# Tuning a minibinder against a DJ-1/PfpI domain protein

The target is a DJ-1/PfpI domain-containing protein from Lentisphaerota, and the sequence shown may be one domain of it. The binder is a helical miniprotein of 94 residues.

Target: MAKKIVIILAEGFEEIEALAPADILRRLGFEVILAGLVSDKVRGSHGITVSADCLLSSVKIIETDLLMLPGGMPGSVNLRNSNDLMGLLKDASNAGKFIAAICAAPIALGRAGLIKGKKVTAYPGFEDKLEGATYTGDRIERDGNIITAKGAGVSFEFAAEIASALGKKNEMEELCRGMFIKQ

Starting design: SELADELKKALAAAKSDDEVIDVLAEYAAGGADEAFKVKAKESLSELRKVLNDPAVQKANERLGKKGDPEERLRFNLALVDFFEMLDKVEAELQ

The predicted pose of the binder on its target:
Amino acid sequence: MAKKIVIILAEGFEEIEALAPADILRRLGFEVILAGLVSDKVRGSHGITVSADCLLSSVKIIETDLLMLPGGMPGSVNLRNSNDLMGLLKDASNAGKFIAAICAAPIALGRAGLIKGKKVTAYPGFEDKLEGATYTGDRIERDGNIITAKGAGVSFEFAAEIASALGKKNEMEELCRGMFIKQ
Amino acid sequence: SELADELKKALAAAKSDDEVIDVLAEYAAGGADEAFKVKAKESLSELRKVLNDPAVQKANERLGKKGDPEERLRFNLALVDFFEMLDKVEAELQ
Repeated sequence: MAKKIVIILAEGFEEIEALAPADILRRLGFEVILAGLVSDKVRGSHGITVSADCLLSSVKIIETDLLMLPGGMPGSVNLRNSNDLMGLLKDASNAGKFIAAICAAPIALGRAGLIKGKKVTAYPGFEDKLEGATYTGDRIERDGNIITAKGAGVSFEFAAEIASALGKKNEMEELCRGMFIKQ
Repeated sequence: SELADELKKALAAAKSDDEVIDVLAEYAAGGADEAFKVKAKESLSELRKVLNDPAVQKANERLGKKGDPEERLRFNLALVDFFEMLDKVEAELQ
């Protein structure tokens, strides 16, 4: 069966950070599910409304290979404030699942207590919100099951790291050539 | 509640995005004060809805379009600091 990726959409999510990876990862044959944090119609930080495939309450960690958190404001704060998402993130971590977060979204991983002692990146300025983590400031960072990326301009590289983590590195390299993604 | 009503009044009285940021930062810093924490505990549910405040929504919209990147970051950090304060107050209920 195809590996399953769940992308969590909160009001104020960054449209590029959500939709570019969703598009790319679907092209690679992953099952990509858009899950609305509280609603199945979710407005992004730049005014684009997306219809989610399901709600967060329908997500089953045992069936999920990777959770992905787009950034954006207030999207990242909404993610961080969701007690349901905090529980889901802890469940994913306990089950050894991958967790990916981009831009300001890593602050949700900080609150969930999942990045203590890990190397991470995030949108510059949020370093003190990454409780216990080592902020590298790189464009992308992977430490164990945690993948982080700096911001919207890194969205293609972020998708590539997810694809690599889930075993499709070579397919992603070929896709980059076909889509004219600069390496 | 009293603290939530005071916050709404302060945000409504703000005459710039800088003043919205200052109000949020002031409340976040208030978490160091015991009298403030008592009031915040009584108002947690209302205070957690600060993103619904019209002044906060307008500041977010303006700063997201053509705002100074540094001012946008200060606004975003003030929001996170505010919610961190609420998290700490809530944890102290136990």

Every structure and outcome here is computed by a structure prediction model, and none has been measured in the laboratory.

The starting design lies against the target mainly through helix 5. Binder L73, N76 and L77 gather around target F126, with N76 also reaching target M73. Farther along, binder V80, D81 and E84 meet target K129, binder F83 rests on target V77 and N81, and binder D87 forms salt bridges with target R80 and R111. From helix 3, binder L51 sits on target P74, and binder R48 lies near the similarly charged target R111.

Each step makes one or more swaps in the binder and is compared with the baseline, the best design up to that point.

## Helices 3 and 5 against the target's helices

The first step, D87E in helix 5, ranks worse than the starting design. The aspartate bridges target R80 and R111, whereas the glutamate leans on R111 and pairs with that arginine alone. Binder R48 also ceases to lie near R111. Since the charge is unchanged, the likely problem is reach: an extra methylene carries the carboxylate away from the spot where it can serve both arginines. The baseline keeps D87.

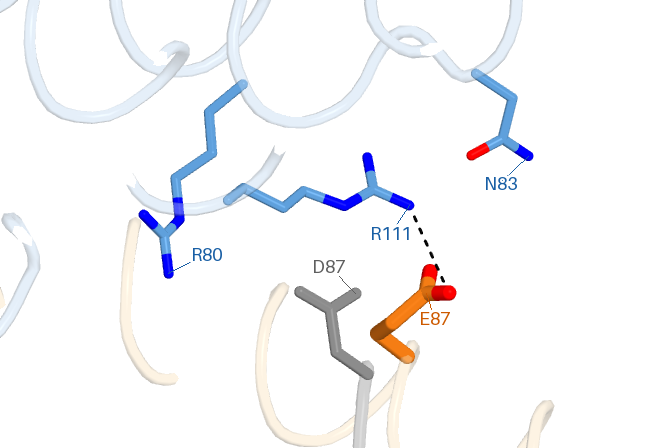
D87E beside target R80, N83 and R111, with the old side chain in gray, the new one in orange and the target's residues in blue. In every panel, a dashed line is a polar contact in that particular model; the discussion ignores those that don't recur across predictions.

L51Y, in helix 3, is predicted to impair binding severely. The leucine lies against the ring of target P74, a nonpolar surface in a loop. With tyrosine, the model cannot place the binder with confidence, so there are no new contacts to interpret. A larger, rigid ring with a polar tip may simply not fit the space, and the swap is dropped.

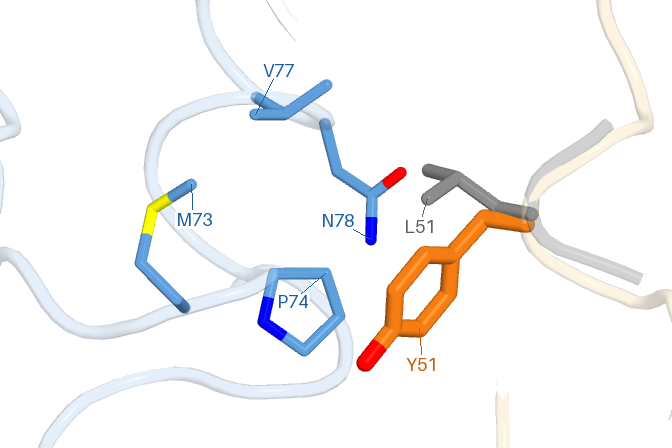
L51Y with target M73, P74, V77 and N78.

Next comes F83E in helix 5, which is predicted to be harmless but no improvement. Like the phenylalanine, the glutamate rests against target V77 and N81, and it adds a hydrogen bond to that asparagine. This suggests that an aromatic ring is not essential here, perhaps because the polar contact makes up for the smaller nonpolar surface. With nothing gained, F83 stays.

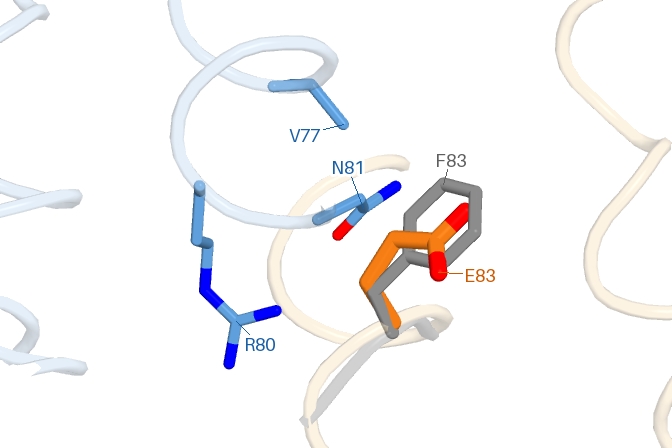
F83E with target V77, R80 and N81.

A step combining L51Y, L73F and E84H ranks far worse. In the baseline, binder L51 covers target P74, binder L73 covers target G125 and F126, and binder E84 forms a salt bridge with target K129 while lying near the like charge of target E131. The variant has no dependable modelled position. L51Y has that effect by itself, so this step says little about the other two swaps, and none of the three is kept.

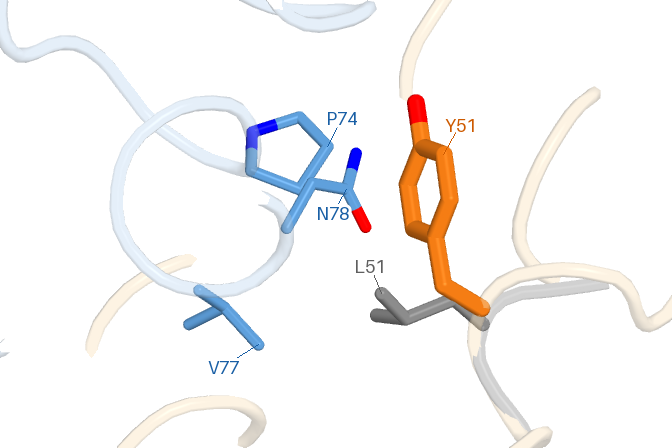
L51Y, one of the three swaps, with target P74, V77 and N78.

## The edge of helix 4 and the length of helix 5

K65R, in helix 4, is predicted to boost binding. The lysine makes no consistent contact with the target, and the arginine's only notable neighbor there is R43, another positive charge. That would ordinarily be unfavorable, so the contacts do not explain the gain. The design with R65 becomes the baseline.

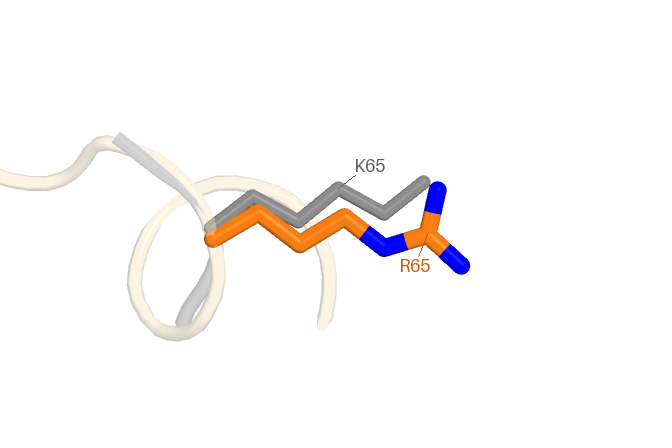
K65R, with no target residue close enough to be drawn.

Back in helix 5, D87V is predicted to be very harmful. Valine cannot form the aspartate's salt bridges with target R80 and R111, and the model no longer settles on a reliable arrangement of the complex. Read alongside D87E, this suggests that the arginines call for both a negative charge and a particular side-chain length. D87 remains.

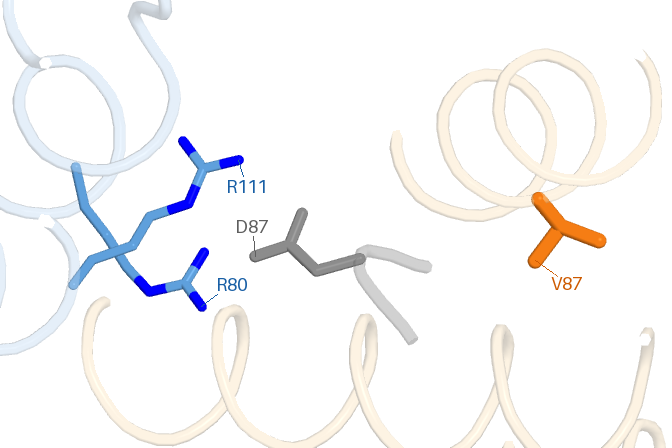
D87V, with the variant laid onto the earlier design's pose, beside target R80 and R111.

With L73Q, also in helix 5, the design is predicted to bind worse. The leucine lies over target G125 and F126. The glutamine instead touches target Y123 and F126 and makes a hydrogen bond to the backbone of target P124. Elsewhere, binder V80 gains contact with target I107, while binder N76 loses its contact with F126. A plausible reading is that the new hydrogen bond does not repay the loss of nonpolar cover on this loop, since a polar group must give up water to form it. The leucine is retained.

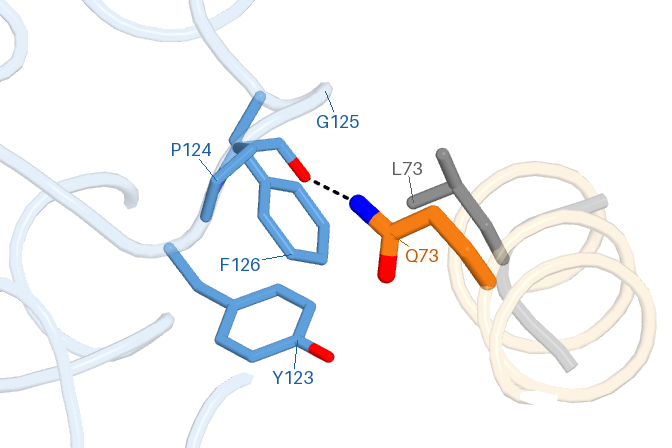
L73Q with target Y123, P124, G125 and F126.

One helical turn along, L77F ranks far worse. The leucine touches target F126, and the phenylalanine spreads over both G125 and F126, but binder L73 loses its contact with those same residues. The larger ring appears to displace its own neighbor. A new hydrogen bond from binder R48 to target N81 and added packing of binder D87 on target R111 are not enough to compensate. The swap is discarded, and it shows why a residue's own contacts are only part of the picture.

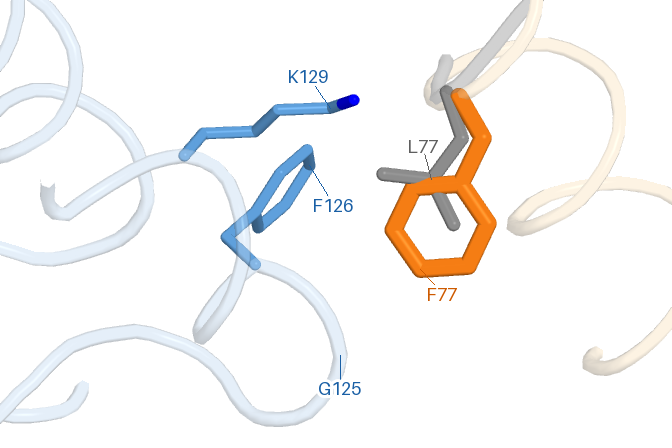
L77F with target G125, F126 and K129.

Together, L73I, L79K and D87S in helix 5 are predicted to diminish binding sharply. They replace the leucine over target G125 and F126, put a charge where binder L79 only grazes target M73 and V77, and remove the acid facing target R80 and R111. No trustworthy model of the complex emerges. Losing D87 is a reasonable suspect given the earlier steps, but these swaps are not tested separately. The baseline is unchanged.

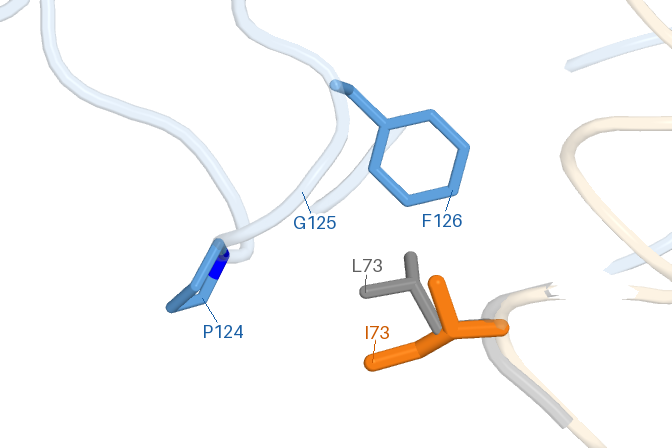
L73I, one of the three swaps, with target P124, G125 and F126.

L77I, in the same helix, ranks about level with the baseline. Isoleucine rests on target F126 just as leucine does, and no other contact changes. Set against the phenylalanine result, this suggests that the position accepts a different branching pattern as long as the side chain stays about the same size. L77 is kept.

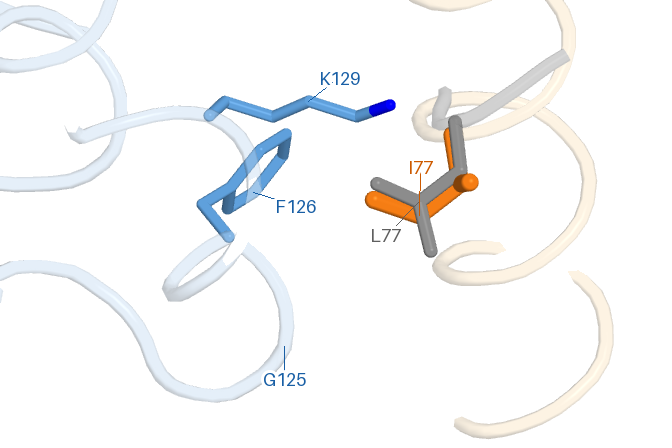
L77I with target G125, F126 and K129.

## Helix 4 beside the target's loops, and helix 1

G64N, in helix 4, is predicted to improve binding. Glycine, which has no side chain, only brushes target H46. The asparagine hydrogen-bonds to the backbones of target S45 and M73, and its own backbone bonds to H46. Binder N60 also gains a hydrogen bond to the M73 backbone. A short amide seems well suited to linking these two target loops, whose backbone groups offer polar partners. N64 joins R65 in the new baseline.

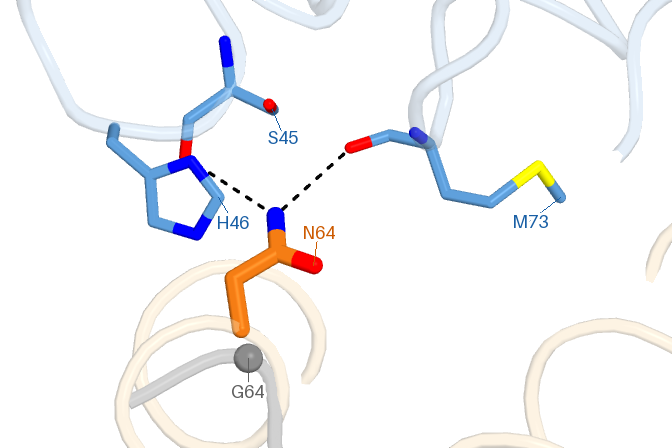
G64N with target S45, H46 and M73.

In helix 1, E2S is predicted to leave binding essentially unchanged. Neither the glutamate nor the serine makes lasting contact with the target, which fits the neutral result. The swap is not carried forward.

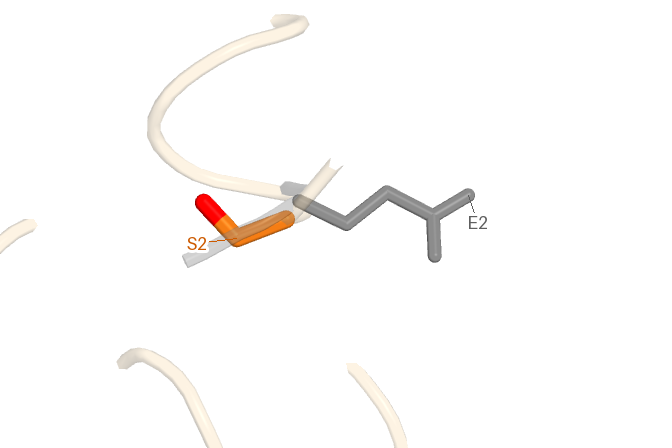
E2S, with no target residue close enough to be drawn.

N64K, in helix 4, is predicted to bind much worse. The lysine keeps a hydrogen bond to the backbone of target S45, but the asparagine's links to target M73 and H46 disappear. Binder N60 also lets go of the M73 backbone, binder D87 loses its salt bridge with target R80, and binder R48 is no longer near target R111. The long, charged side chain probably cannot reproduce the amide's compact geometry, and the distant losses suggest that the binder shifts as a whole. N64 stays.

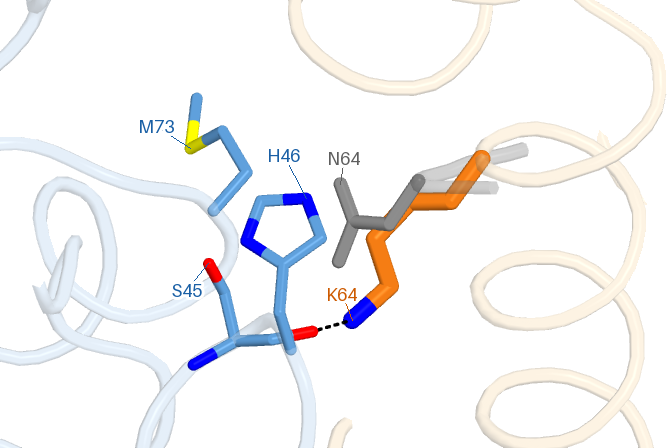
N64K with target S45, H46 and M73.

## Helix 3 and its neighboring helices

The swap L51N in helix 3 ranks far below the baseline. The asparagine forms a hydrogen bond with target N78 but gives up the leucine's packing on target P74, and binder D87 again loses target R80. With tyrosine also faring badly, the likely requirement is a medium-sized, nonpolar side chain that seats helix 3 on the proline. The baseline holds on to L51.

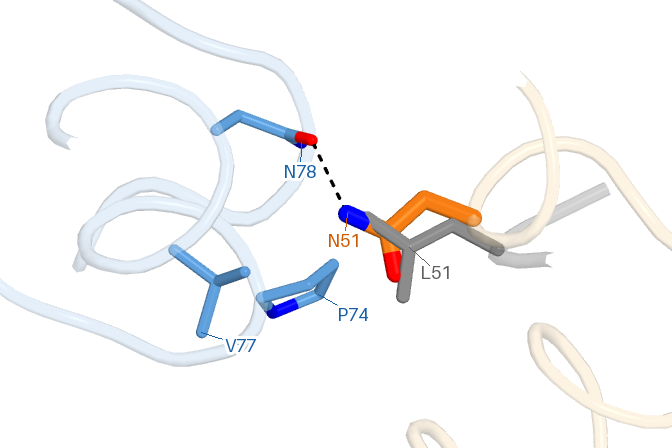
L51N with target P74, V77 and N78.

K41M, earlier in helix 3, is predicted to be neither helpful nor harmful. Neither side chain engages the target consistently. Binder R65 shows up near target R43 in this model, with no apparent consequence, and K41 is left in place.

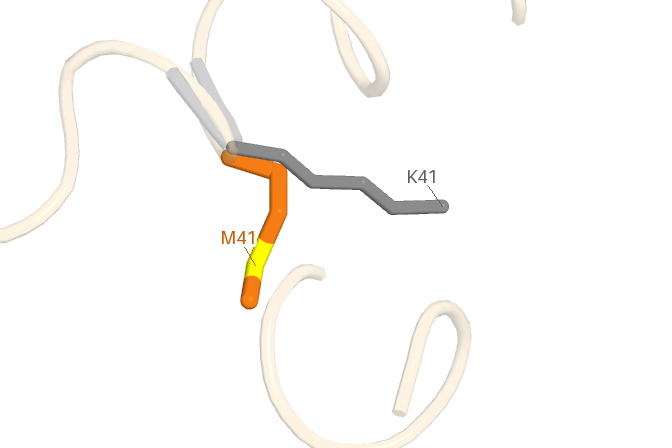
K41M, with no target residue close enough to be drawn.

A step combining E26G in helix 2, R48K in helix 3 and N60Q in helix 4 ranks better. Binder position 26 stays out of steady contact with the target. Binder R48 lies near target R111, whereas K48 has no regular partner, which may ease repulsion. Binder Q60 trades the asparagine's hydrogen bond to the target M73 backbone for packing against M73 and P74. Elsewhere, binder R65 lies near target R43, and binder N76 loses contact with target F126. Reduced repulsion and added packing are both plausible causes, but no swap can be credited alone. All three enter the baseline.

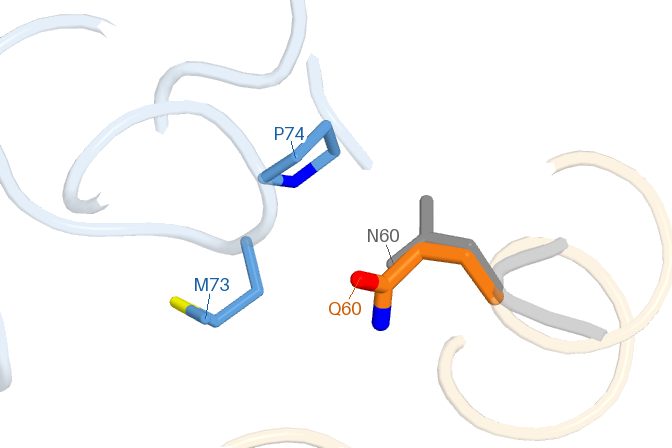
N60Q, one of the three swaps, with target M73 and P74.

## The complex as a whole

The best design carries E26G, R48K, N60Q, G64N and K65R. It ranks far better than the start, and its interface is predicted with confidence. Helix 5 keeps its original sequence, while helix 4 now engages the target through Q60, N64 and a salt bridge from binder E61 to target R43.

Final design: SELADELKKALAAAKSDDEVIDVLAGYAAGGADEAFKVKAKESLSELKKVLNDPAVQKAQERLNRKGDPEERLRFNLALVDFFEMLDKVEAELQ

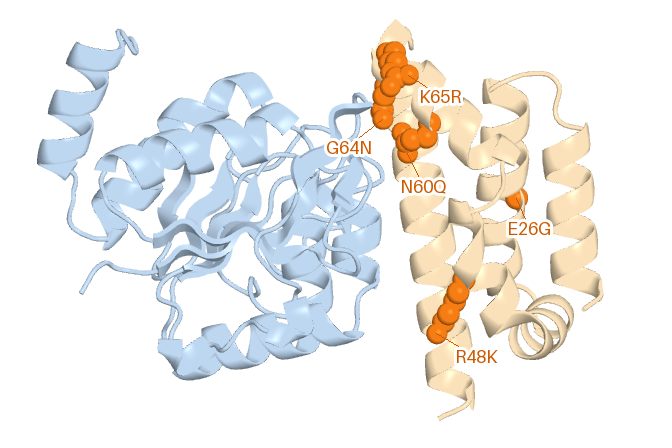
The whole final complex, with the target in pale blue, the binder in pale orange and the side chains that differ from the start as orange spheres.

## What this target wants from a binder

The predictions favor medium-sized aliphatic side chains on the target's nonpolar loop surfaces: leucine at binder position 51 on target P74, leucine at 73 on target G125 and F126, and leucine or isoleucine at 77 on F126. They also favor short, well-placed polar groups: aspartate at binder position 87 between target R80 and R111, and asparagine at 64 linking target S45, H46 and M73.

Binder V80, D81 and E84 around target K129, N76 and Q60 at target M73, and E61 at target R43 complete the modelled interface, though none is tested alone. Arginine is favored over lysine at binder position 65 for no clear reason, and position 83 accepts either phenylalanine or glutamate.

The predictions argue against aromatic rings at binder positions 51 and 77, polar amides at 51 and 73, lysine at 64, and a longer or uncharged side chain at 87. Against this target, a new hydrogen bond is favored where it adds to the interface, and disfavored where it costs the existing fit on the target's nonpolar loops.